# Nanobody variants against a YdhG-like protein

The target was a YdhG-like domain-containing protein from Bacillota. The site spanned strands and adjoining loops, with exposed aromatic, polar and lysine side chains.

Target sequence: MMKTEFKSVDQYIENCPPEQQAVLREVRKIIHDTIPEAQEKISYDMPTFELFGGNVIHFAANKAHLGIYPGAAAIVAFAEKLSVYKTTKGAIQIPYTEPLPKQLIEEITEFCAHEREEKYKNKKR

Starting nanobody: EVQLVESGGGLVQAGGSLRLSCVASGIIVEEYFLAWYRQPPGNERDWVATIVDDNINYADSVKGRFTVSRDNAKNTLYLQMNSLEPEDTATYYCWDEDDDIWGQGTLVTVSS

Numbering is sequential along each chain, with no antibody scheme applied. All structures and binding effects here were computed, not measured.

## 1. A59H

Binder A59, in CDR2, only grazed target E5. With histidine there, predicted binding was unchanged relative to the running best, the starting design. H59 found no lasting contact.

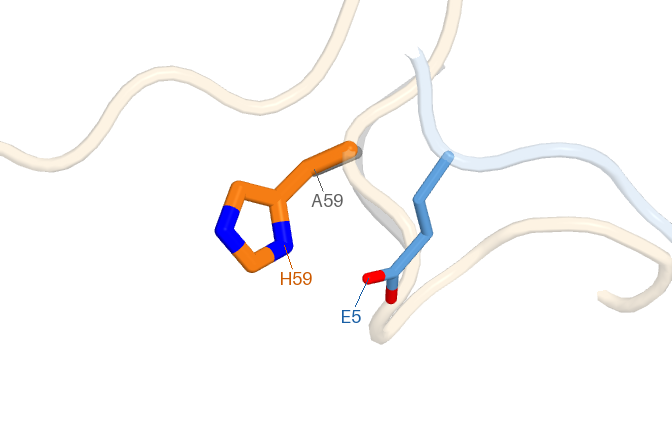
A59H and target E5, with the old side chain gray, the new one orange and the target blue. Each close-up shows one of several predicted models, with close polar atoms joined by dashes; the discussion ignores those that don't recur across predictions.

## 2. D98E

Binder D98, in CDR3, lay against target K89. The replacement was predicted to be neutral for binding. The longer E98 reached target A72 and hydrogen-bonded to its backbone, but CDR2 lost contacts, perhaps cancelling any benefit.

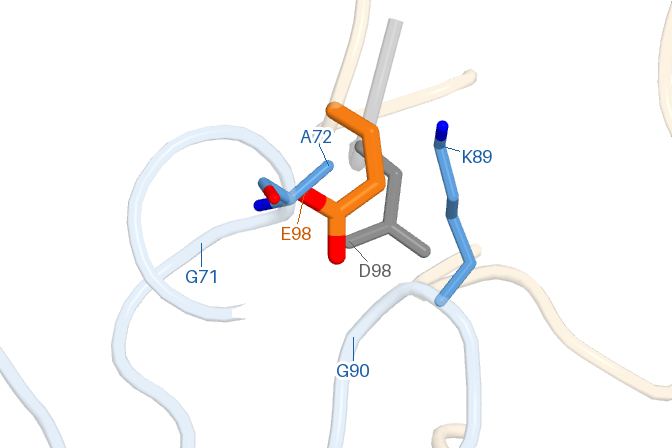
D98E with target G71, A72, K89 and G90.

## 3. V52I/D100Q

Binder V52, in CDR2, rested on target M46 and Y69; D100, in CDR3, had no stable contact. The variant showed a predicted gain in affinity and became the running best. I52 packed against target Y69 and A91, Q100 made no lasting contact, and binder E97 gained a hydrogen bond to target Y44. Isoleucine may have filled this hydrophobic patch better, although neither replacement was isolated.

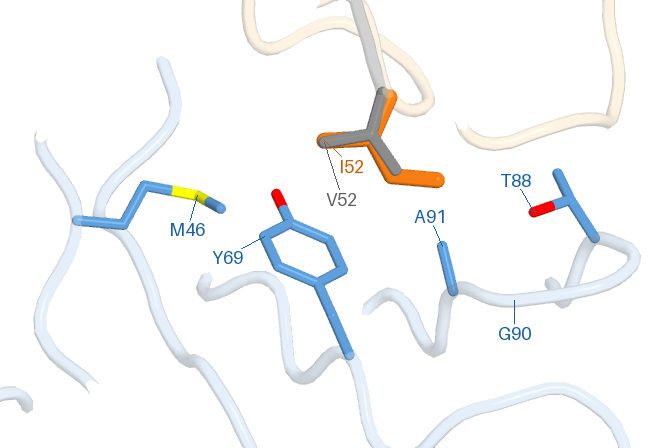
V52I with target M46, Y69 and A91.

## 4. I52H/D99S

Binder I52 contacted target Y69 and A91, while D99 brushed target K89. Predicted binding weakened sharply relative to the running best, and no reliable pose emerged. A polar ring on the hydrophobic patch or the loss of an acid near lysine could have been responsible.

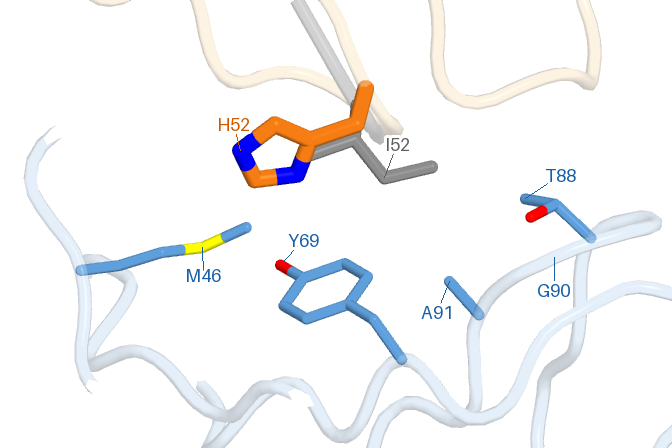
I52H with target M46, Y69 and A91.

## 5. D98E

Binder D98 still lay against target K89 in the running best. The computed verdict on glutamate was again neutral. E98 touched target G71 and A72 and bonded to the A72 backbone, while hydrogen bonds elsewhere disappeared, suggesting an even trade.

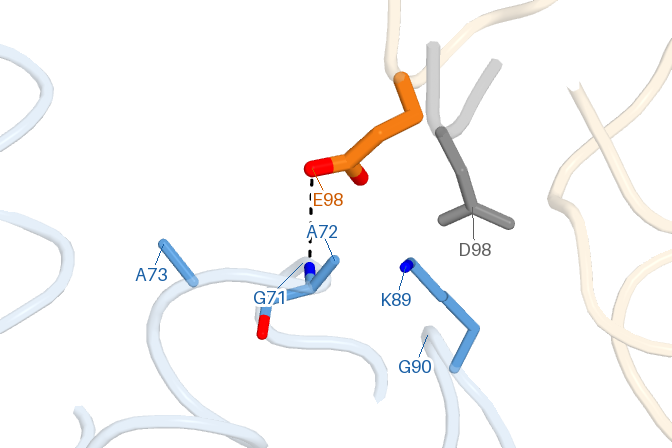
D98E with target G71, A72 and K89.

## 6. I52L/D53Y

Binder I52 sat on target Y69 and A91, and D53 hydrogen-bonded to target H65 and Q93. The prediction was a large loss in affinity, with no dependable pose. Tyrosine may have been too bulky for that polar cluster, but leucine could have shared the blame.

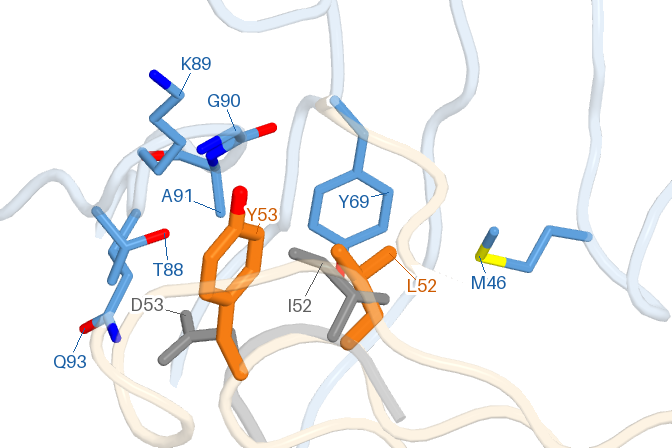
I52L/D53Y laid onto the earlier pose, with target M46, Y69, A91 and Q93.

## 7. F33W/I52V

Binder F33, in CDR1, packed against target Y44 and M46, and I52 against target Y69 and A91. Modelled binding was much weaker than the running best. W33 also reached target H58 and Y69, V52 kept only Y69, and binder D60, K63 and E97 lost hydrogen bonds. Valine had been tolerated earlier, so the larger ring may have shifted the binder, though it was not tested alone.

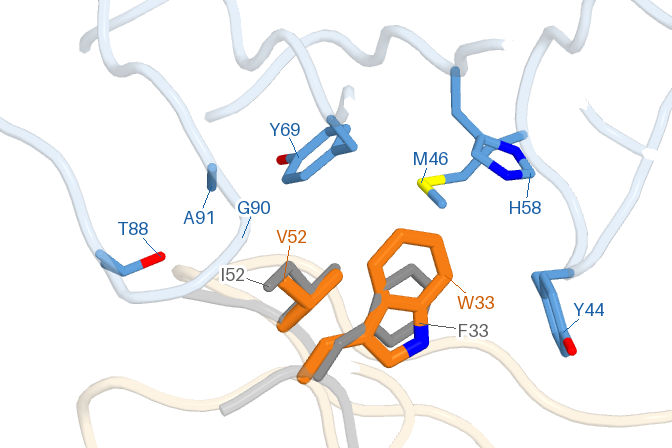
F33W/I52V with target Y44, M46, H58, Y69 and A91.

## 8. D53R

Binder D53 hydrogen-bonded to target H65 and Q93. Arginine was predicted to be strongly destabilizing for binding. R53 lost those bonds and lay on target T88, close to target K86. Charge repulsion probably compounded the loss of a short hydrogen-bond acceptor.

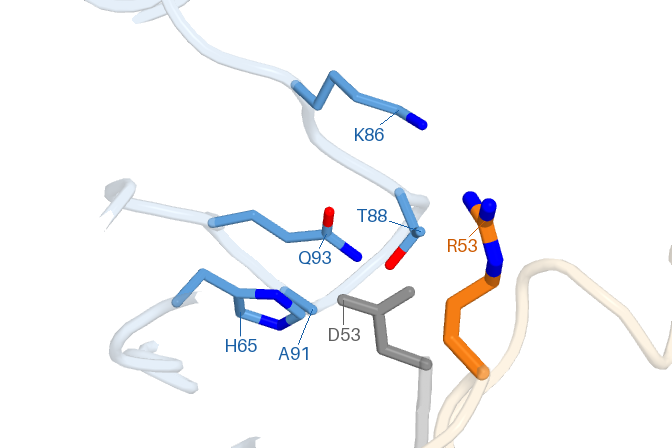
D53R with target H65, K86, T88 and Q93.

## 9. N57F

Binder N57, in CDR2, bonded to the target Y44 backbone and touched target D45. The variant showed a steep predicted loss in affinity. F57 packed against target D45 and M46, but its ring could not supply the hydrogen bond, which likely mattered more than the added packing.

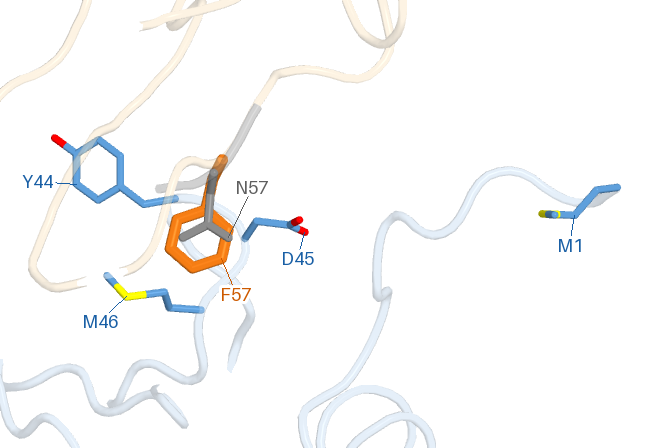
N57F with target Y44, D45 and M46.

## 10. I52L

Binder I52 contacted target Y69 and A91. With leucine alone, predicted binding weakened relative to the running best. L52 kept Y69 but exchanged A91 for target M46. The two side chains are equal in size, so branching near the backbone, shared by isoleucine and valine, probably fitted better.

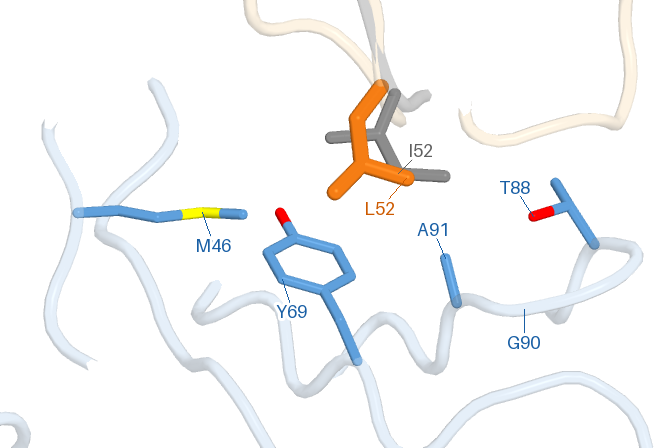
I52L with target M46, Y69 and A91.

## 11. E31R/F33V

Binder E31, in CDR1, made backbone hydrogen bonds to target T88 and K89; F33 covered target Y44 and M46. The pair was computed to be severely destabilizing for binding, and the pose became uncertain. Possible causes were positive charge beside a lysine-rich loop and the loss of aromatic packing.

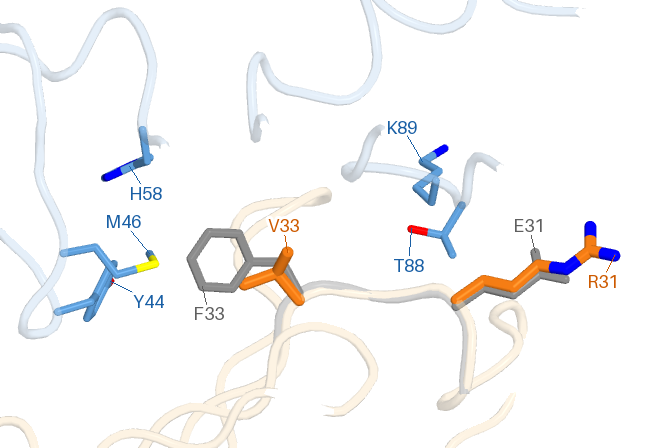
E31R/F33V laid onto the earlier pose, with target Y44, M46, T88 and K89.

## 12. E31P/D54E

Binder E31 held target T88 and K89 through its backbone, and D54 leaned on target H65. No appreciable change in affinity was predicted. P31 lost steady contact, and E54 only skimmed target N62, H65, K86 and Q93. New packing by binder Y32, F33 and W47 may have compensated.

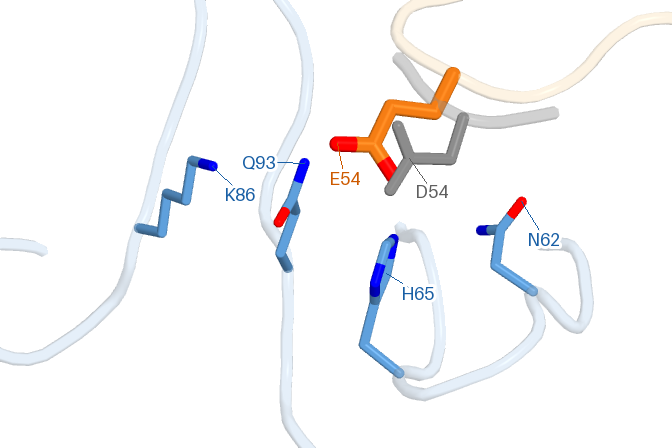
D54E with target N62, H65, K86 and Q93.

## 13. F33V/D53T

Binder F33 rested on target Y44 and M46, and D53 bonded to target H65 and Q93. Predicted binding fell far below the running best, with no trustworthy pose. Removing both the ring and the carboxylate plausibly weakened central anchors, though their shares could not be separated.

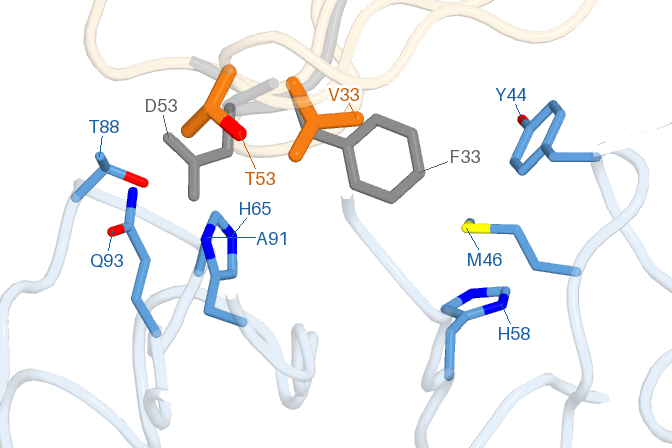
F33V/D53T laid onto the earlier pose, with target Y44, M46, H65 and Q93.

## 14. N55W/A59N

Binder N55, in CDR2, hydrogen-bonded to target N62, while A59 grazed target E5. The computed verdict was strongly destabilizing. W55 kept a bond to N62 and packed on target M46, and N59 stayed peripheral. Binder E31, Y37 and D53 lost hydrogen bonds, suggesting that tryptophan's bulk disturbed the fit, though it was not isolated.

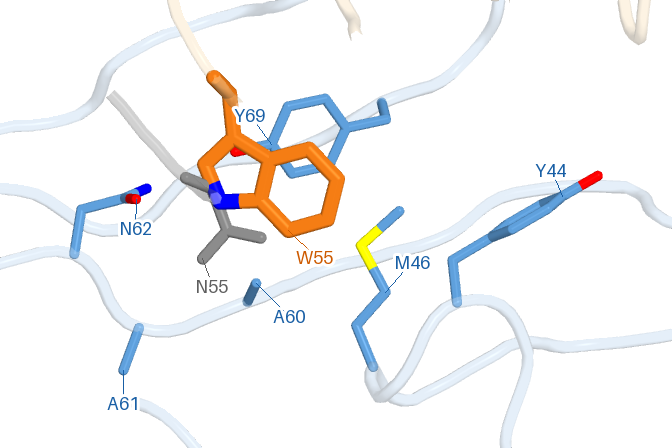
N55W with target Y44, M46, N62 and Y69.

## 15. Y32D

Binder Y32, in CDR1, packed against target K89. Aspartate gave a predicted gain in affinity, and the variant became the running best. D32 kept the packing and added a salt bridge to K89, so complementary charge was the likely reason.

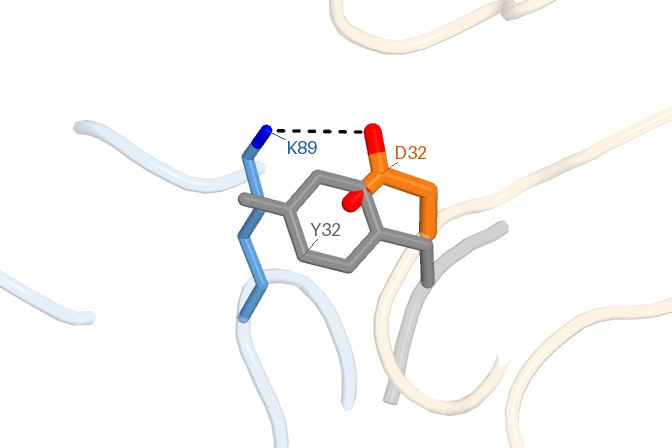
Y32D with target K89.

## 16. Y58D/A59P

Binder Y58 brushed target D45, and A59 had no stable contact. Modelled binding was essentially unchanged relative to the running best. Both new residues only skimmed target E5, consistent with a tolerant edge of the interface.

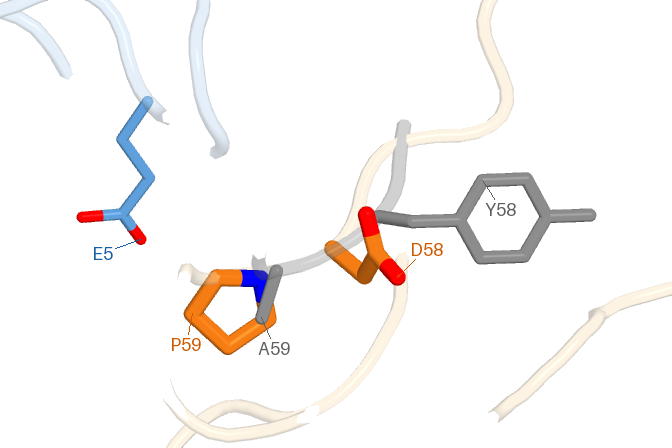
Y58D/A59P with target E5.

## 17. I27F

Binder I27, in CDR1, made slight contact with target K89. Phenylalanine was predicted to be stabilizing for binding and was carried forward. F27 also only grazed K89, so its own contacts did not explain the result. Binder I28 gained a backbone hydrogen bond to K89, and E31 a salt bridge with target K86, hinting that the loop had resettled.

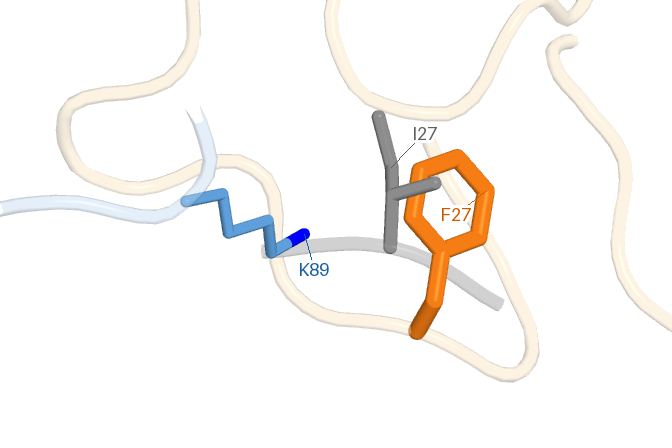
I27F with target K89.

## The best design and the target's preferences

The best design carried I27F/Y32D/V52I/D100Q. Its predicted binding was far better than the start's, and its modelled interface was confident.

Final nanobody: EVQLVESGGGLVQAGGSLRLSCVASGFIVEEDFLAWYRQPPGNERDWVATIIDDNINYADSVKGRFTVSRDNAKNTLYLQMNSLEPEDTATYYCWDEDDQIWGQGTLVTVSS

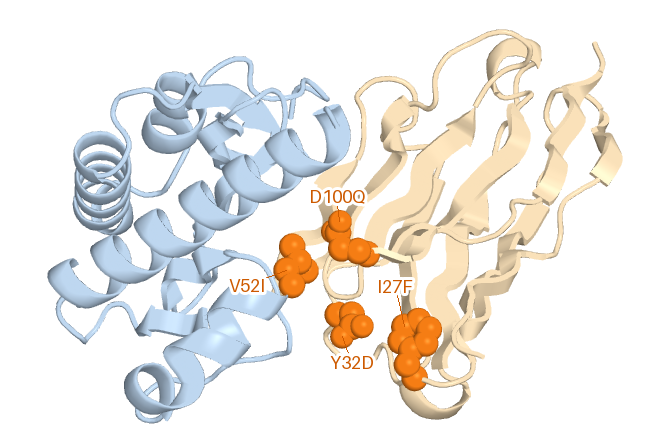
The final complex, with the target pale blue, the binder pale orange and the changed side chains as orange spheres.

The predictions favored a snug hydrophobic center. Binder F33 covered target Y44, M46, H58 and Y69, with I52, branched near its backbone, against M46 and Y69. Target Y44 was further enclosed by binder Y37, W47 and T50 and hydrogen-bonded by Y37, W95 and E97.

Around this center, they favored short polar side chains: binder D53 for target N62, H65, Y69 and Q93, N55 for target N62, and N57 for the target Y44 backbone. Acids suited the lysine-rich loop, with binder D32 and D99 pairing with target K89 and, less critically, E31 with target K86. Phenylalanine was preferred to isoleucine at binder 27, while positions 58 and 59 were permissive.

The predictions argued against leucine at binder 52, arginine at 53 and phenylalanine at 57. Less certainly, since these came with other replacements, they also disfavored resizing F33 or placing large aromatics at 53 and 55.